Client: Which surface of the target does this binder cover?

Consultant: A patch of loops and neighboring strands on a DUF3575 domain-containing protein from Bacteroidales, with exposed aromatic and positively charged side chains. Every structure and outcome here is computed, not measured.

Client: The target sequence is: MKRKLKYLMIPVVLLLSLQATSGAQNVSISTDLVSYLNFATMNVEASYPISRCWSVNAGVRYNPFTFDLGEGKEDARNKQKTFAAGVRFWPWHVFSGWWLAGKLQYQEYNHGGIVSKKTTEGDRYGFGVSGGYAYMLGKHLNLEFGLGVWGGFDKYAVYSCPVCGLTESSGQKFFFLPSEVLVALSYVF

The starting design, a 64-residue minibinder with two helices, is: MDMYEADQKSKKYPRDFARKATPAFEKAAKEGSAKAFKLAFDEFFDLYDEMDEKIEAIWQEFNQ

How does Tyr4Phe/Glu56Leu/Phe62Trp alter the interaction?

Consultant: The predicted interaction is diminished, and the mutant has no reliable placement. In the starting design, Tyr4 rests against the target's Met136, Gly138 and Lys139, Glu56 forms a salt bridge with target Arg52, and Phe62 grazes target Asn26. Leucine cannot keep that bridge, which may contribute. The starting design remains the current lead.

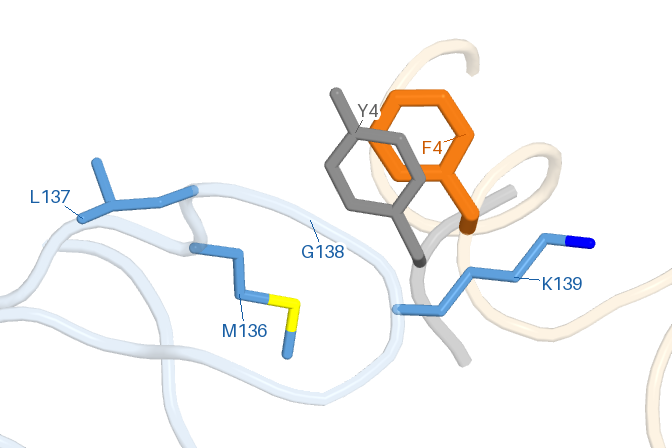
Tyr4Phe is overlaid on the earlier pose, with the old side chain gray, the new one orange, and target Met136, Gly138 and Lys139 blue. Each close-up shows one of several predicted models, with close polar atoms joined by dashes; some don't hold up in repeat predictions, and the text doesn't count them.

Client: What does Met3Phe/Tyr48Phe/Phe62Glu do to affinity?

Consultant: It lowers predicted affinity sharply, leaving no trustworthy pose. Binder Met3 normally lies against target Asn26, Phe95 and Met136, where a rigid ring may fit poorly. Phenylalanine at 48 also lacks the hydroxyl that lets tyrosine hydrogen-bond to the backbone of target Pro91.

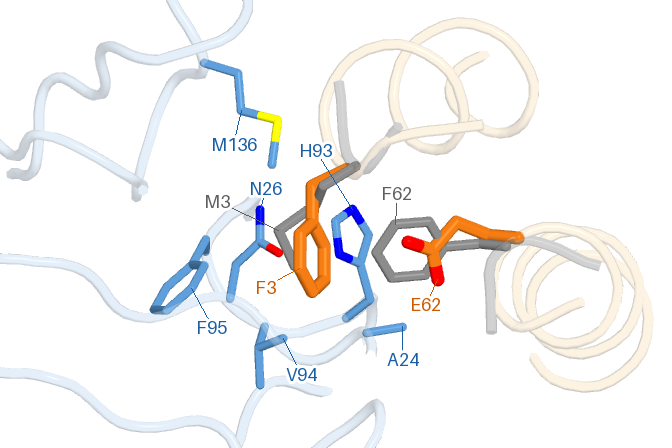
Met3Phe and Phe62Glu appear with target Asn26, Phe95 and Met136.

Client: Up, down or flat for Met3Arg/Glu56Leu?

Consultant: Far down, in the prediction, with no dependable complex. Arginine puts a charge where methionine had largely nonpolar neighbors, and leucine again removes an acidic partner of target Arg52. Either could be costly.

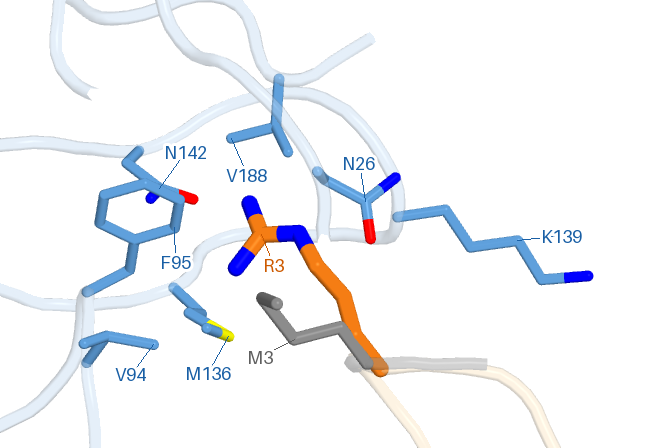
Met3Arg is overlaid on the earlier pose near target Asn26, Phe95 and Met136.

Client: Would Asp7Asn/Trp59Tyr be a step backward?

Consultant: Yes, predicted binding worsens. Asn7 keeps aspartate's hydrogen bonds to target His93 and Ser96, while Tyr59 still meets target Arg52 and His93 but no longer reaches Val94. The smaller ring or the missing charge at position 7 may be responsible.

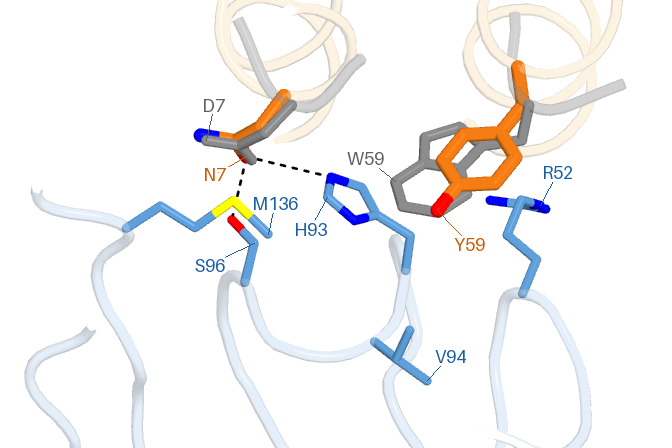
Asp7Asn and Trp59Tyr appear with target Arg52, His93, Val94 and Ser96.

Client: What happens to binding with Asp2Gln/Tyr4Thr/Trp59His?

Consultant: Modelled binding decreases greatly, and the binder's position becomes uncertain. Glutamine cannot reproduce Asp2's salt bridge to target Lys139. Two large aromatics also shrink, plausibly covering less of the target around Met136 and Arg52.

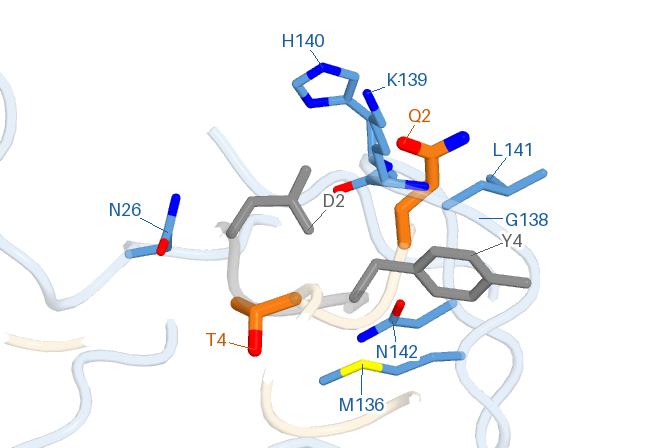
Tyr4Thr and Asp2Gln are overlaid on the earlier pose near target Met136, Gly138 and Lys139.

Client: How does Asp2Ser/Phe62Leu alter the interaction?

Consultant: It leaves the predicted interaction about the same. Ser2 gives up the salt bridge and only brushes target Lys139, Leu62 makes no lasting contact, and binder Met3 leaves target Met136. That bridge seems dispensable in this setting, but the mutations are not kept.

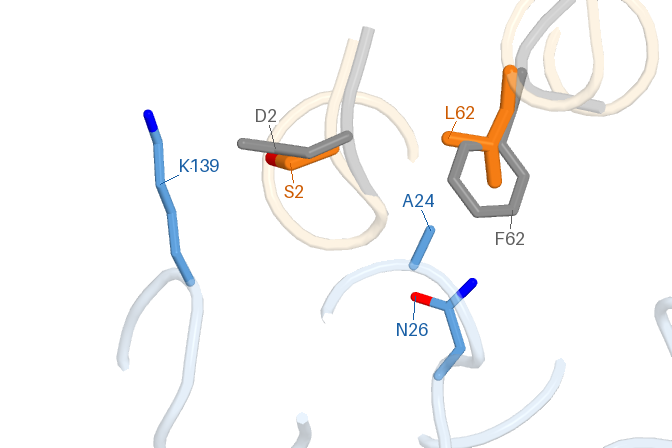
Asp2Ser and Phe62Leu appear with target Asn26 and Lys139.

Client: What does Ala6Phe/Pro23Lys do to affinity?

Consultant: It raises predicted affinity, and this mutant becomes the current lead. Ala6 had no stable contact, whereas Phe6 reaches target Arg52 and His93, whose flat groups suit an aromatic neighbor. Binder Asp7 and Ser10 gain contacts with target Trp92, although Met3 changes partners and Tyr48 loses its hydrogen bond. Position 23 stays off the interface, but replacing proline may steady the first helix, so either mutation could contribute.

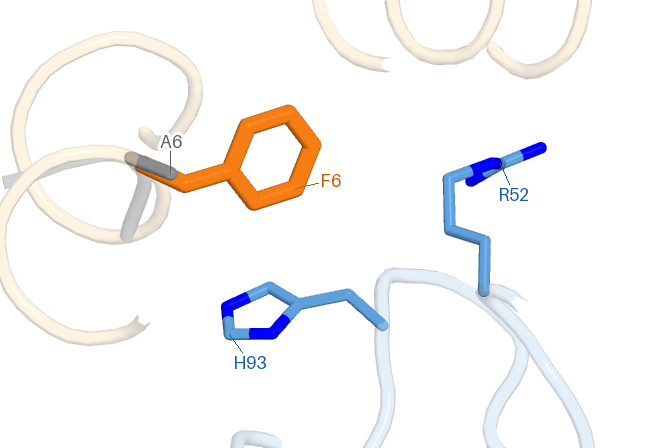
Ala6Phe appears with target Arg52 and His93.

Client: Up, down or flat for Pro14Glu/Ile55Val?

Consultant: Down, by prediction, and the pose shifts. Ile55 spans target Arg52 and Trp92, while the shorter valine reaches only Arg52. Glu14 still touches that tryptophan, but a carboxylate is probably a poorer partner for it than proline's nonpolar ring.

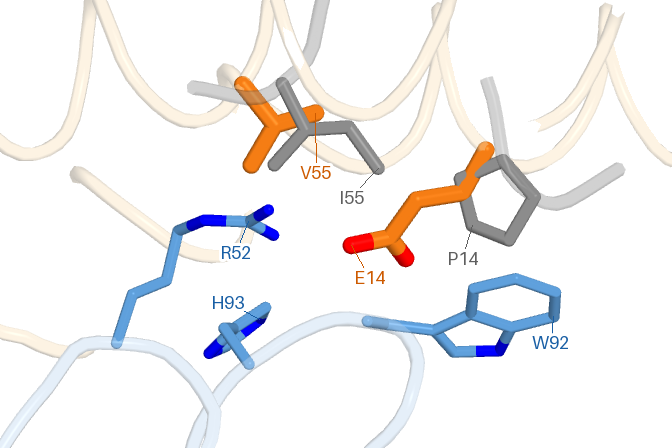
Ile55Val and Pro14Glu appear with target Arg52, Trp92 and His93.

Client: Would Lys11Arg/Asp52Leu be a step backward?

Consultant: Yes, expected binding worsens severely, with no credible docking. In the current lead, Lys11 lies against target Trp92, and binder Asp52 pairs with target Arg52. Losing that charge pair is the more drastic chemical change, though its effect is not isolated.

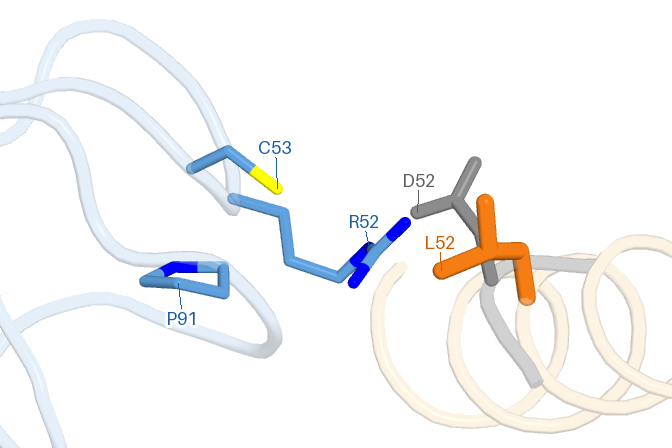
Asp52Leu appears with target Arg52, Cys53 and Pro91.

Client: Suppose Asp2Gln/Tyr48Met goes in. What happens to binding?

Consultant: Predicted binding decreases steeply, and no reliable pose emerges. The mutations remove the acid facing target Lys139 and the ring resting on target Pro91. Since serine was tolerated at position 2, suspicion leans toward losing Tyr48, although glutamine need not behave like serine.

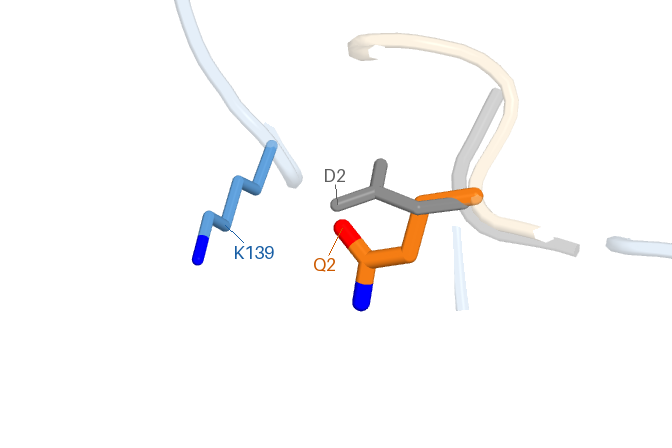
Asp2Gln appears with target Lys139.

Client: How does Glu26Lys/Ile55Gln alter the interaction?

Consultant: The modelled interaction is diminished. Position 26 has no persistent target contact either way. Gln55, like valine before it, keeps target Arg52 but loses Trp92, and other contacts around that tryptophan rearrange. Both mutants suggest that position 55 needs enough nonpolar bulk to span the pair.

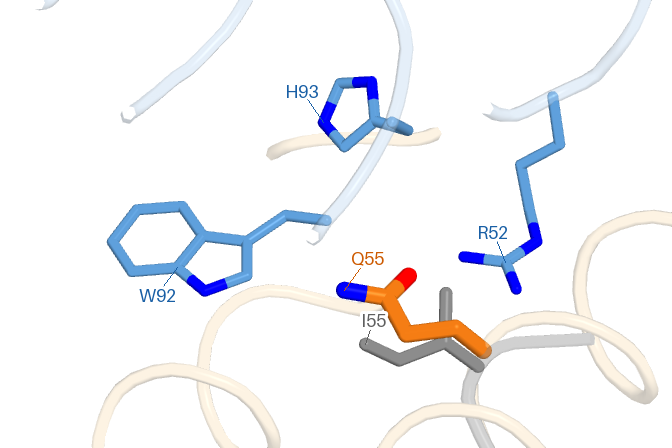
Ile55Gln appears with target Arg52, Trp92 and His93.

Client: What does Tyr4Lys/Asp52Trp do to affinity?

Consultant: It lowers computed affinity drastically, leaving the placement unresolved. Lysine replaces a packing ring with a positive charge beside target Lys139, and tryptophan puts neutral bulk where aspartate paired with target Arg52. Both seem ill suited to these basic sites.

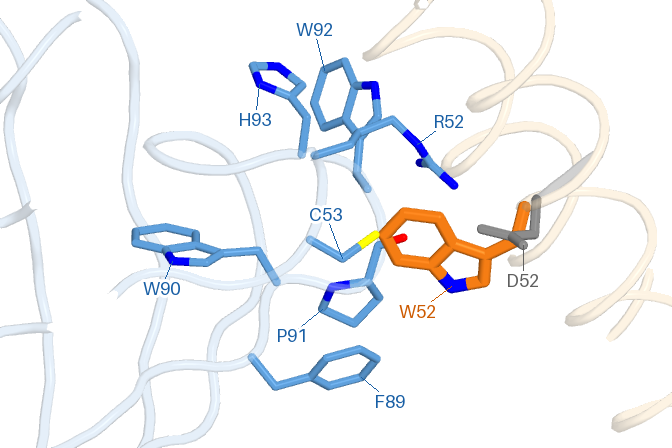
Asp52Trp is overlaid on the earlier pose near target Arg52, Pro91 and Trp92.

Client: Up, down or flat for Asp7Val/Pro14Phe/Glu56Gln?

Consultant: Far down, as modelled, without a convincing complex. Valine cannot make Asp7's side-chain hydrogen bonds to target His93 and Ser96. Phenylalanine may crowd target Trp92 where proline sat, and glutamine removes a charge facing target Arg52. Their effects cannot be separated.

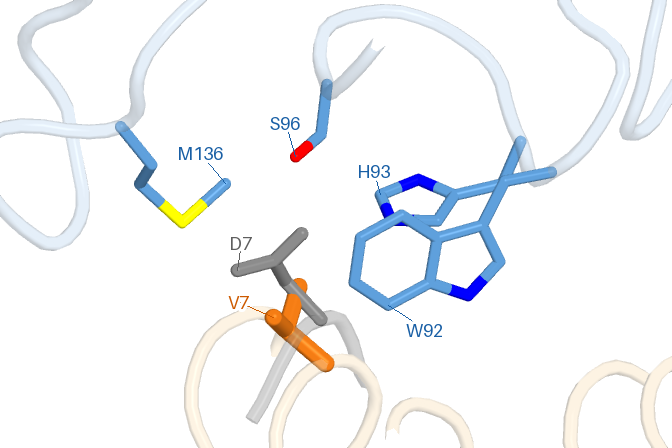
Asp7Val appears with target Trp92, His93, Ser96 and Met136.

Client: Would Phe6Gln/Glu56Ile be a step backward?

Consultant: Yes, a large one for predicted binding. Gln6 loses target Arg52 and only skims His93, while Ile56 touches that arginine without a salt bridge. Weakening two contacts with the same target residue plausibly explains the drop.

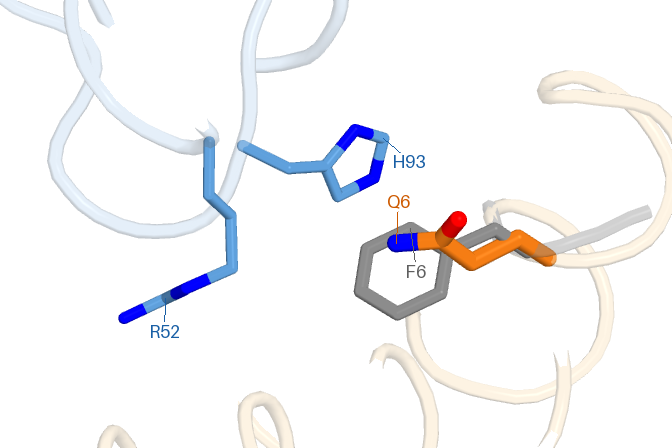
Phe6Gln appears with target Arg52 and His93.

Client: What happens to binding with Tyr4Phe/Met51Ala/Phe62Lys?

Consultant: Predicted binding increases, making this the current lead. Phe4 keeps tyrosine's contacts with target Met136, Gly138 and Lys139, and Lys62 just grazes target Asn26. Met51 was only brushing target Pro91, whereas Ala51 sits against target Trp92. Binder Phe17 and Tyr48 also close onto that tryptophan as Asp7 and Ser10 leave it, and Tyr48 regains its hydrogen bond to target Pro91. The small alanine may make room for this packing, but no mutant tests it alone.

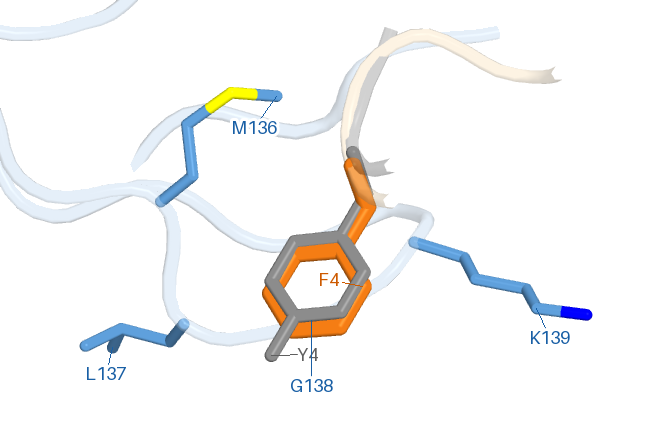
Tyr4Phe appears with target Met136, Gly138 and Lys139.

Client: How does Asp2Val/Phe4Tyr/Ala51Gly alter the interaction?

Consultant: The computed interaction is essentially unaltered, so the current lead stays. Val2 touches target Lys139 without a salt bridge, but binder Glu5 forms one instead, perhaps compensating. Tyr4 keeps the same partners, and Gly51 has only faint contact with target Trp92.

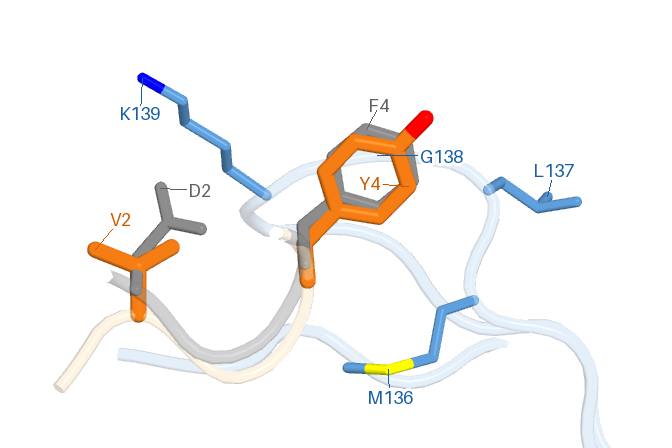
Phe4Tyr and Asp2Val appear with target Met136, Gly138 and Lys139.

Client: What does Phe4Tyr/Glu56Gln do to affinity?

Consultant: It leaves expected affinity about unchanged, and neither mutation is kept. Both rings at position 4 make the same contacts. Gln56 trades the salt bridge with target Arg52 for a hydrogen bond, which may suffice while binder Asp52 still supplies a charge.

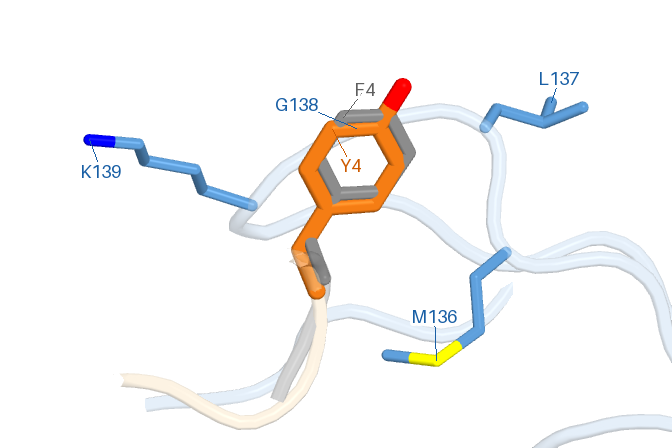
Phe4Tyr appears with target Met136, Gly138 and Lys139.

Client: Up, down or flat for Asp2Val/Glu56Gln?

Consultant: Far down, in the prediction, with no dependable pose. Each mutation was tolerated in another combination, but together they remove salt bridges to both target Lys139 and Arg52. Perhaps the binder can spare only one. Both tolerated mutants also carried Tyr4, however, so that explanation is tentative.

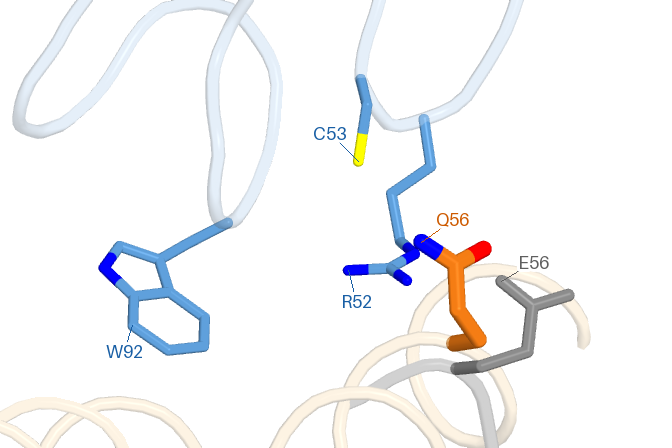
Glu56Gln is overlaid on the earlier pose near target Arg52, Cys53 and Trp92.

Client: Which design comes out best overall?

Consultant: The one carrying Tyr4Phe/Ala6Phe/Pro23Lys/Met51Ala/Phe62Lys. It is predicted to bind far better than the starting design, and its interface is modelled with confidence.

Its sequence is: MDMFEFDQKSKKYPRDFARKATKAFEKAAKEGSAKAFKLAFDEFFDLYDEADEKIEAIWQEKNQ

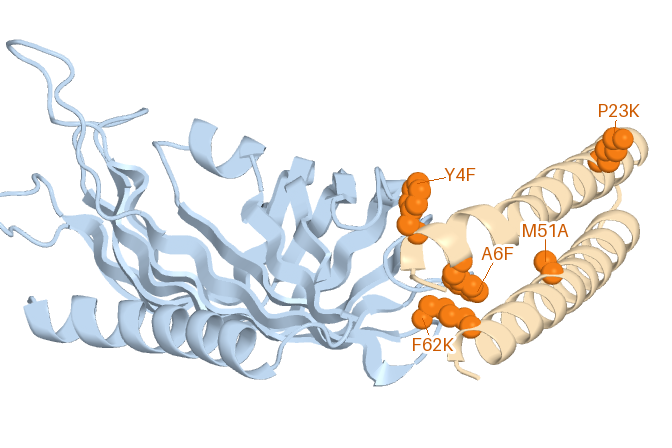
The whole final complex shows the target in pale blue, the binder in pale orange, and side chains that differ from the start as orange spheres.

Client: So what does this target want from a binder?

Consultant: The predictions favor nonpolar packing around target Trp92, supplied by binder Pro14, Phe17, Tyr48, Ile55 and a small residue at 51. Tyrosine at 48 also offers a hydroxyl to the backbone of target Pro91. Around target Arg52 and His93, they favor aromatics at binder positions 6 and 59, acids at 52 and 56, and Asp7 hydrogen-bonding to target His93 and Ser96. Near target Met136 and Lys139, either phenylalanine or tyrosine suits position 4, with an acid at 2 and methionine retained at 3. Position 62 makes little contact and accepts leucine or lysine.

The predictions disfavor mutants that shrink the interface aromatics, shorten Ile55 or make it polar, put nonpolar residues at 7, 52 or 56, or neutralize 2 and 56 together. Because every mutant combines several mutations, these preferences for individual positions remain inferences.